Designing an antibody against a bacterial DUF4160 domain-containing protein

This site on a bacterial DUF4160 domain-containing protein poses a problem of mixed chemistry. Its strands present positive arginines and negative glutamates among aromatic and aliphatic groups, so an antibody must accommodate both charges while covering greasy surface. The structures and outcomes described here are a model's predictions, plausible but never checked by measurement.

The target sequence: MFRIKGYRFYFLSNEESRMHIHIECEDGEAKFWIEPIVSLATYCRLKSHKLNEIQRIVEWKKDEIVKEWKKYFGKR

The starting antibody variable domains: VH: EVQLLESGGGLVQPGGSLRLSCAASGFTLSSYWMAWVRQAPGKGLEWVSLLTRFSGETYYADSVKGRFTISRDNSKNTLFLQMNRLRVEDTAVYFCVRLTFRGGFYADLWGRGTLVTVSS VL: DIQMTQSPSTLSASVGDRVTMTCRASQTISDDLAWYQQKPGKAPKLLIYQASKLESGIPSRFSGSGSGTEFTLTISSLQPDDVATYYCQQDYRLYTFGLGTKVEIK

Here is the predicted structure of the unmutated complex.
Amino acid sequence: MFRIKGYRFYFLSNEESRMHIHIECEDGEAKFWIEPIVSLATYCRLKSHKLNEIQRIVEWKKDEIVKEWKKYFGKR
Amino acid sequence: EVQLLESGGGLVQPGGSLRLSCAASGFTLSSYWMAWVRQAPGKGLEWVSLLTRFSGETYYADSVKGRFTISRDNSKNTLFLQMNRLRVEDTAVYFCVRLTFRGGFYADLWGRGTLVTVSS
Amino acid sequence: DIQMTQSPSTLSASVGDRVTMTCRASQTISDDLAWYQQKPGKAPKLLIYQASKLESGIPSRFSGSGSGTEFTLTISSLQPDDVATYYCQQDYRLYTFGLGTKVEIK
């Protein structure tokens, strides 16, 4: 979806119906829920300062992420 | 030396099962995303399954979902594809693939492939 | 699903020619595109990632360009060793390959 500061923010599938985004970087990975609020779902090998930075980016880009999710997975 | 070696292909009847193995050497398999990609005779490439690094989340193409299972055994540095309820359309060369992070995941290492033939 | 359309399906050219092939995505995929080369009887090999970045060990006559929906792979001077089928692949959302462009020598 986009890249910022060595993080890749992307979608894989909608098998999990709750809106989420995946994050990958050299060191590790994370998944964040987008609704009802931006929150960490899972992570691996990332320190708290990186998880906090990622959360701020997801919050900043939230509207764009929601728009893109609905474009690809938004049928009900 | 860095390489992937597939095994376990062969002839099987529709409805049958096969288990493919992919031995990795020269690198730690669990540090990379791993995938299976197949190619039907004379056709293009189709991704089949994905296993993420570290957490080991799994993803499948719709055509194989519920029938195929990707897994790894870290102690043997080996990736597997369990294929159940095989269909004629599953006939293909199956490639084991390593995906390396470069701002995205790109298949920089491919095995030679193993042929699976599903025929009555 | 994101469809990848490659053209032409077959391309014939002479040694030394500049060769260009295209890949079109059914929706924007940013620069999340790779190019692979597959020679007959062999596994595919990564040529280009992130639309334009050359993989280590790939000859500099290969180049990629484009973003969004339209992408191009160029071979600046076709060599006999370049006879192969070329696949584009998006990784914007999961993976989808194009059907390939087969390159032949006249």

Numbering is sequential along each chain. Antibody residues are marked heavy or light, and unmarked residues belong to the target. Each round modifies the running best, initially the starting antibody, and is compared with it.

Round one puts phenylalanine in place of light Asp32, a CDR-L1 residue that forms salt bridges with Arg3 and Arg8. The swap is computed to be favorable and is carried forward. The ring lies against Phe2 and both arginines, while light Tyr92 gains a backbone hydrogen bond to Arg8 and loses its bond to Glu68. Arginine's flat guanidinium group pairs well with aromatic rings, which may outweigh the lost charge pairing.

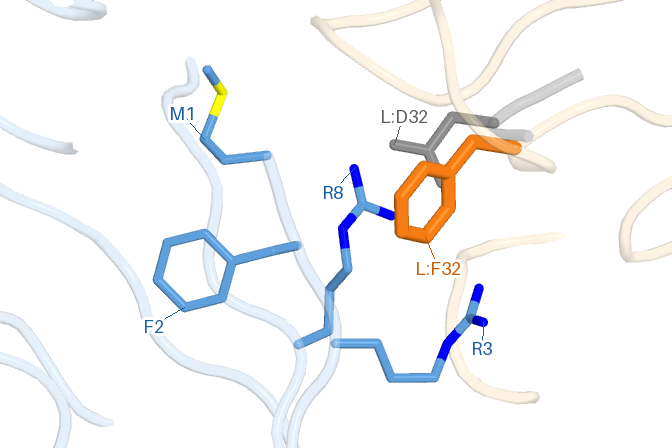
Phenylalanine in place of light Asp32 near Phe2, Arg3 and Arg8, with the old side chain gray, the new one orange and target residues blue. Only one of the repeated predictions is pictured each time, with dashes for its possible hydrogen bonds; the discussion ignores those that don't recur across predictions.

Round two changes CDR-H2, with leucine in place of heavy Ser55, which hydrogen-bonds to Glu29, and threonine in place of heavy Tyr59, which rests on Leu12 and Ser13. The pair is superior by the score, and both stay. Leucine reaches Thr42, Tyr43 and Cys44 and bonds to Glu29 through its backbone, while threonine bonds to the backbone of Leu12. Either gain could offset a lost salt bridge from heavy Lys65 to Glu15.

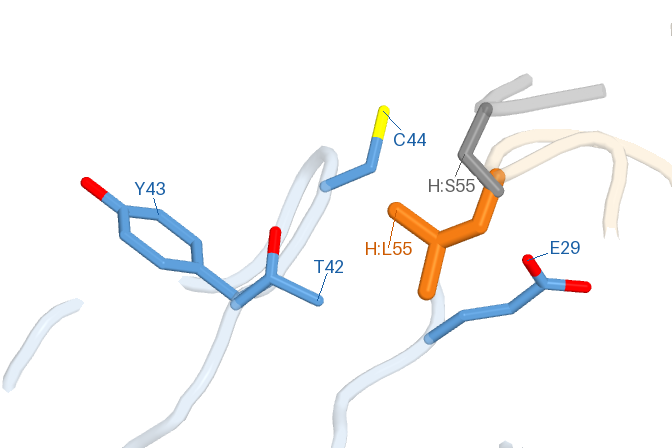
Leucine in place of heavy Ser55, with Glu29, Thr42, Tyr43 and Cys44.

Round three tries asparagine in place of heavy Trp33, tyrosine in place of heavy Arg53 and aspartate in place of heavy Phe101. The old residues, one from each heavy CDR, converge on Glu24: tryptophan by a hydrogen bond, arginine by a salt bridge and phenylalanine by packing. This design is predicted to bind far worse. The antibody shifts, asparagine only grazes the target, aspartate finds no stable partner, and tyrosine turns to Glu29 and Arg45. Dismantling the cluster around Glu24 is the likely cost.

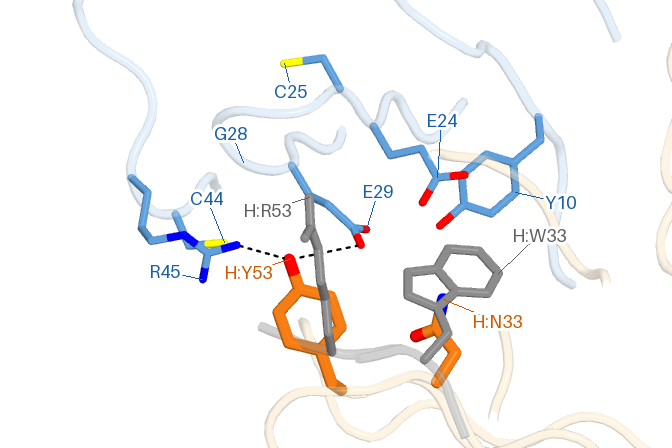
Tyrosine in place of heavy Arg53 and asparagine in place of heavy Trp33, with Tyr10, Glu24, Glu29 and Arg45.

Round four alters CDR-H3, with leucine in place of heavy Phe101, arginine in place of heavy Gly104 and tyrosine in place of heavy Phe105. The first ring covers Arg8 and Glu24 through Glu26, the glycine just brushes Arg8, and the second ring meets Tyr10 and Glu24. The combination is computed to be strongly unfavorable. The model cannot place the antibody reliably, so contacts offer no explanation.

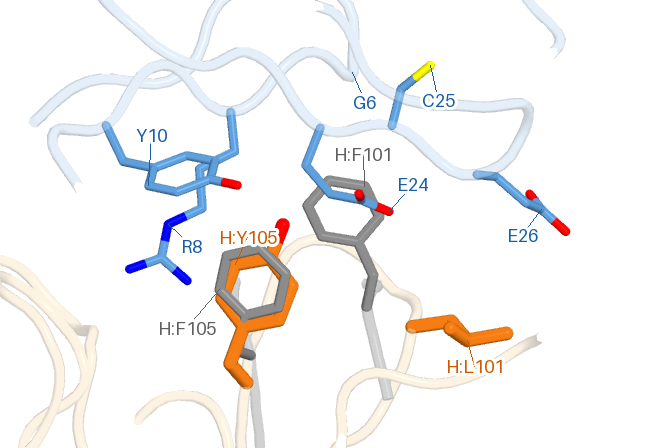
Leucine in place of heavy Phe101 and tyrosine in place of heavy Phe105, with Arg8, Tyr10 and Glu24.

Round five brings lysine in place of heavy Thr52, tryptophan in place of heavy Tyr106 and tyrosine in place of light Arg93. Threonine touches Leu12 from CDR-H2, arginine touches Tyr72 from CDR-L3, and heavy Tyr106 has no lasting contact. The result is predicted to bind better, and all three join the running best. Lysine still meets Leu12, adding a salt bridge to Glu29 and a hydrogen bond to Tyr10. The new tyrosine nestles against Phe11, Tyr72 and Phe73, while tryptophan makes no steady contact. Charge pairing and aromatic packing both plausibly help, though their shares are unknown.

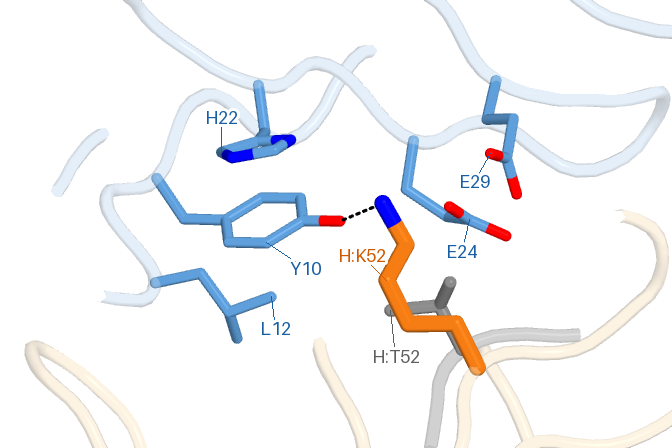
Lysine in place of heavy Thr52, with Tyr10, Leu12 and Glu29.

Round six places glutamate in place of heavy Arg53, which pairs with Glu24 and hydrogen-bonds to the backbone of Cys25 and Glu26. By the score, this is greatly inferior. The new carboxylate sits close to Glu24 and Glu29, and heavy Trp33 loses its hold on Glu24. Repulsion has probably replaced attraction, and a carboxylate cannot donate hydrogen bonds to backbone carbonyls as arginine does.

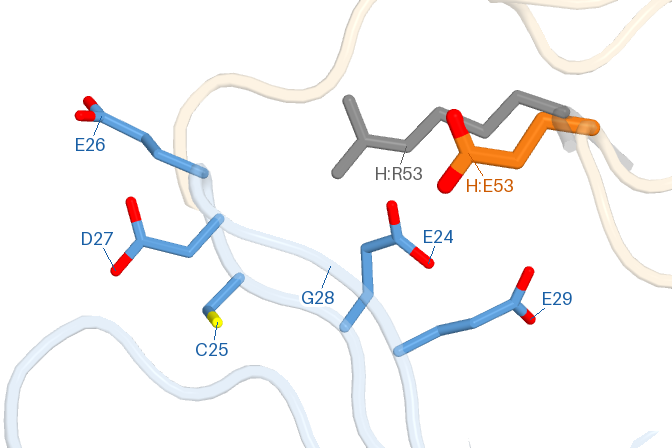
Glutamate in place of heavy Arg53, with Glu24, Cys25, Glu26 and Glu29.

Round seven uses leucine in place of both heavy Phe101, which spans Arg8 and Glu24 through Glu26, and light Phe32, which covers Phe2, Arg3 and Arg8. Predicted binding is much worse. The heavy leucine retains only Glu24 and Cys25, and the light one scarcely reaches the target. Hydrophobicity alone seems insufficient, with a broad ring needed at one or both positions.

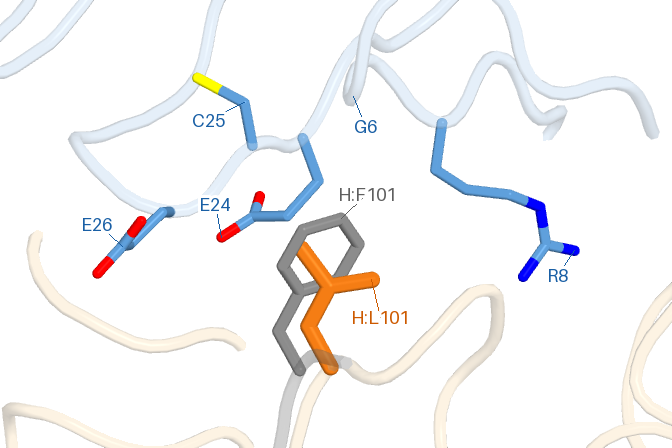
Leucine in place of heavy Phe101, with Arg8, Glu24, Cys25 and Glu26.

Round eight tests tyrosine in place of heavy Phe105, whose ring lies against Tyr10 and Glu24. The swap is computed to be unfavorable. The added hydroxyl offers a hydrogen bond to Glu24, but packing with Tyr10 disappears. A new bond may not repay the cost of displacing a ring and taking a polar group out of water.

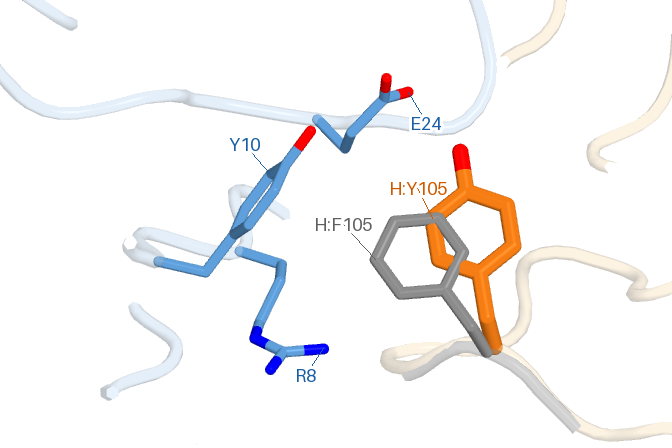
Tyrosine in place of heavy Phe105, with Arg8, Tyr10 and Glu24.

Round nine has isoleucine in place of light Leu94, a CDR-L3 residue now in only glancing contact with Leu12. The score is essentially unchanged, and the running best keeps leucine. Isoleucine packs against Leu12, but light Tyr93 loses Phe73 and light Gln27 loses its bond to Tyr72. These losses and some new polar contacts elsewhere may simply balance out.

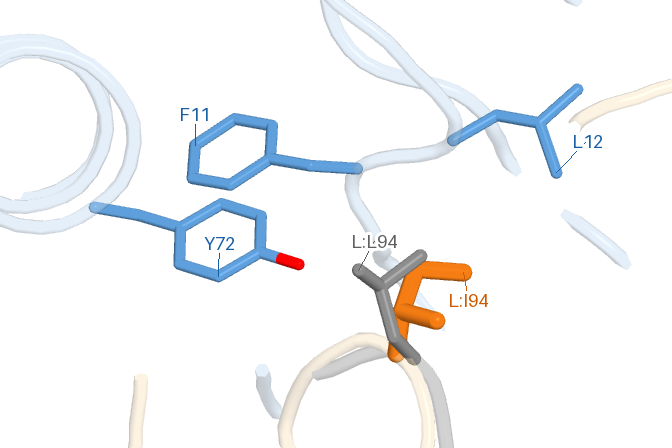
Isoleucine in place of light Leu94, with Phe11, Leu12 and Tyr72.

Round ten combines alanine in place of heavy Phe105, the neighbor of Tyr10 and Glu24, with phenylalanine in place of light Asp31, which forms a salt bridge to Arg3 from CDR-L1. The pair proves far inferior by the score. No dependable binding arrangement emerges. Losing the ring, the charge or both could be responsible.

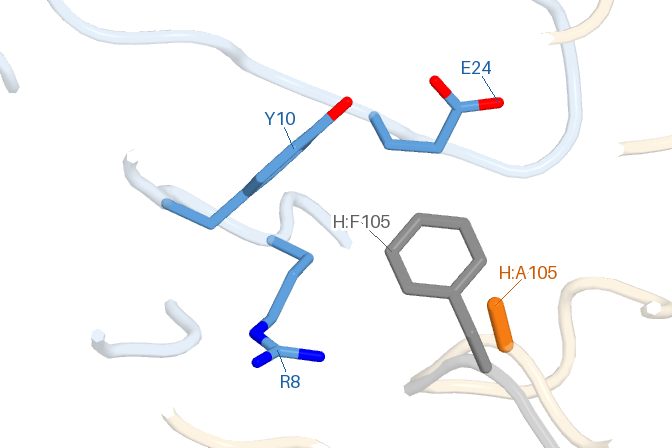
Alanine in place of heavy Phe105, with Arg8, Tyr10 and Glu24.

Round eleven introduces serine in place of heavy Phe54, glycine in place of light Phe32 and glutamate in place of light Asp91. The heavy ring leans on Cys44 and Arg45, the light ring on Phe2, Arg3 and Arg8, and the aspartate pairs with Arg8. Together they are computed to be highly unfavorable. Serine hydrogen-bonds to Arg45 and glutamate pairs with Arg3 and Arg8, but glycine hardly meets the target. The polar gains probably cannot replace the lost aromatic surface.

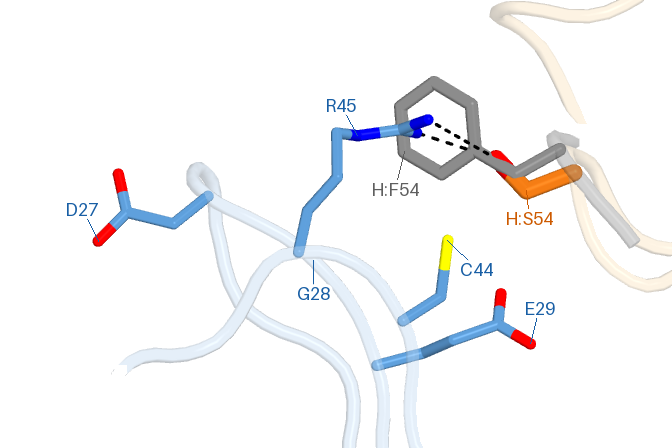
Serine in place of heavy Phe54, with Gly28, Cys44 and Arg45.

Round twelve sets tryptophan in place of light Asp91, which holds Arg8 from CDR-L3 through a salt bridge and a backbone hydrogen bond. The variant is predicted to bind worse. The backbone bond survives, but the salt bridge goes without any new packing. Arg8, already flanked by rings, apparently benefits from a countercharge here.

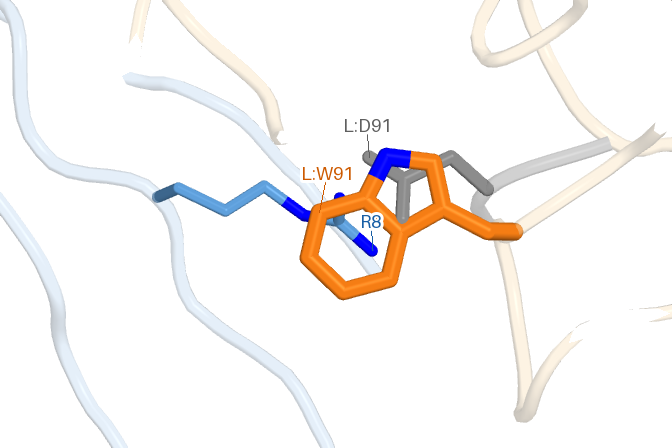
Tryptophan in place of light Asp91, with Arg8.

Round thirteen takes arginine in place of heavy Glu57, isoleucine in place of light Gln27 and tryptophan in place of light Asp31. The glutamate touches Leu12, the glutamine hydrogen-bonds to Lys71 and Tyr72, and the aspartate pairs with Arg3. The score rates this set as far inferior. The antibody's position is too uncertain to reveal a cause, although this is another poor result involving a ring at light position 31.

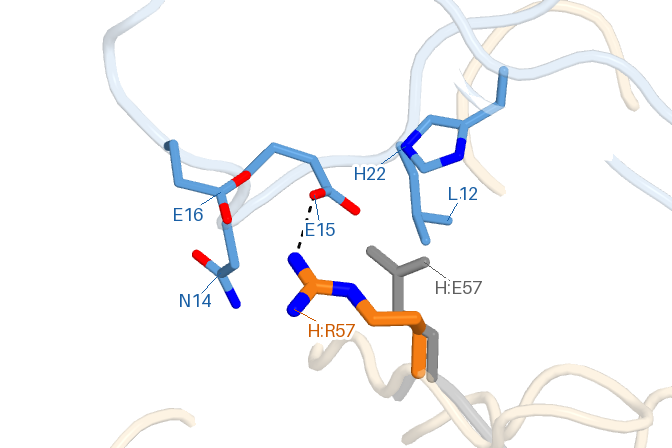
Arginine in place of heavy Glu57, with Leu12, Glu15 and Glu16.

Round fourteen pairs glycine in place of light Ser30, which has no consistent contact, with aspartate in place of light Phe32, the ring over Phe2, Arg3 and Arg8. The change is computed to be unfavorable. Glycine makes no steady contact either, the restored aspartate pairs only with Arg3, and light Tyr92 loses its backbone bond to Arg8. This mirrors round one and supports a preference for the ring, though glycine may contribute.

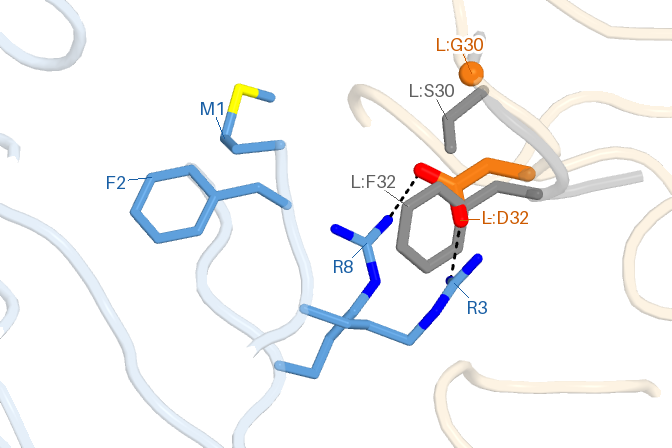
Aspartate in place of light Phe32 and glycine in place of light Ser30, with Phe2, Arg3 and Arg8.

Round fifteen gives glutamine in place of heavy Phe101, leucine in place of light Tyr92 and phenylalanine in place of light Tyr93. Heavy Phe101 covers Arg8 and Glu24 through Glu26, light Tyr92 bonds to Met1, Arg8 and Glu68, and light Tyr93 meets Phe11, Tyr72 and Phe73. Binding is predicted to be worse. Glutamine settles on no partner and leucine keeps only packing against Met1, whereas phenylalanine preserves the aromatic contacts. The first two swaps are thus the likelier causes.

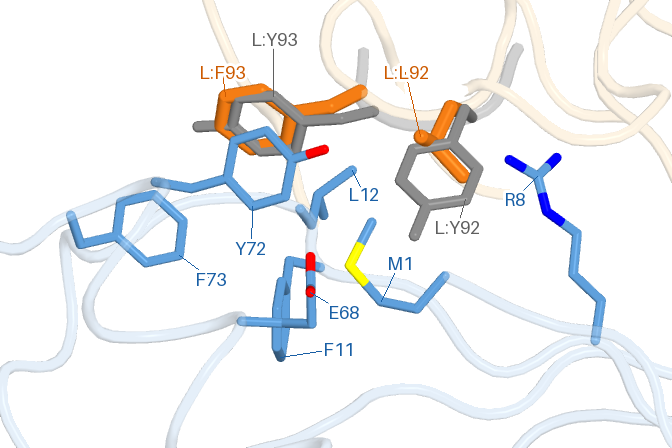
Leucine in place of light Tyr92 and phenylalanine in place of light Tyr93, with Met1, Phe11, Glu68, Tyr72 and Phe73.

Round sixteen applies serine in place of heavy Arg53, lysine in place of heavy Gly103 and leucine in place of light Phe32. The arginine grips Glu24 and the nearby backbone, the glycine's backbone bonds to Arg3, and the ring covers Phe2, Arg3 and Arg8. The outcome is computed to be very unfavorable. With no trustworthy model of the complex, the cause is open, though both Glu24 and the target arginines stand to lose partners.

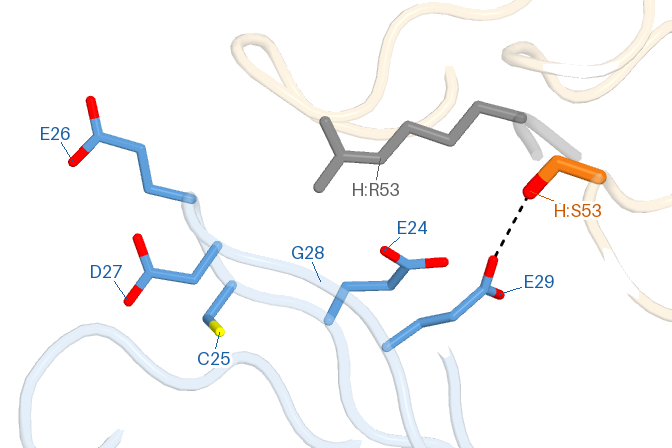
Serine in place of heavy Arg53, with Glu24, Cys25 and Glu26.

The overall best is the design from round five, which also carries the swaps of rounds one and two. It is predicted to bind far better than the starting antibody, and its interface is modelled with confidence.

Its sequences: VH: EVQLLESGGGLVQPGGSLRLSCAASGFTLSSYWMAWVRQAPGKGLEWVSLLKRFLGETTYADSVKGRFTISRDNSKNTLFLQMNRLRVEDTAVYFCVRLTFRGGFWADLWGRGTLVTVSS VL: DIQMTQSPSTLSASVGDRVTMTCRASQTISDFLAWYQQKPGKAPKLLIYQASKLESGIPSRFSGSGSGTEFTLTISSLQPDDVATYYCQQDYYLYTFGLGTKVEIK

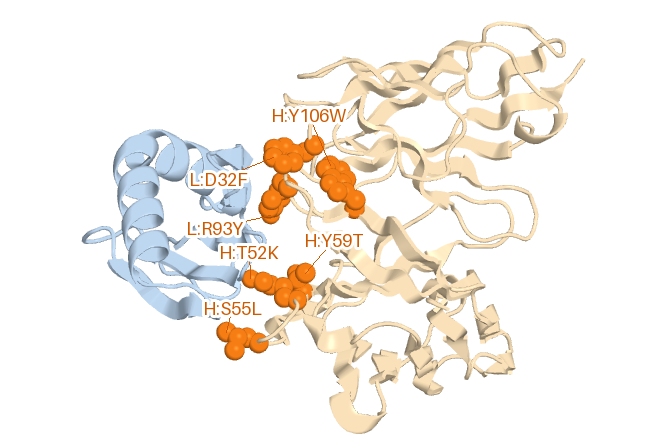
The whole final complex, with the target pale blue, the antibody pale orange and side chains that differ from the start as orange spheres.

The predictions favor positive charge facing Glu24 and Glu29, supplied by heavy Arg53 and Lys52, with heavy Trp33, Phe101 and Phe105 packed around Glu24. At Arg3 and Arg8, they favor an aromatic ring at light position 32 alongside acids at light 31 and 91. Toward the edges, the best design uses heavy Phe54 and Leu55 against Cys44, hydrogen bonds from light Tyr92, and a ring at light 93 against Phe11, Tyr72 and Phe73. Single swaps support light Phe32, light Asp91, heavy Arg53 and heavy Phe105 most directly, while the other preferences rest on grouped swaps and modelled contacts. The predictions argue against an acid at heavy 53, a hydroxyl on heavy Phe105, trading light Asp91 for a bulky ring, and shrinking the aromatic side chains that cover the target's strands.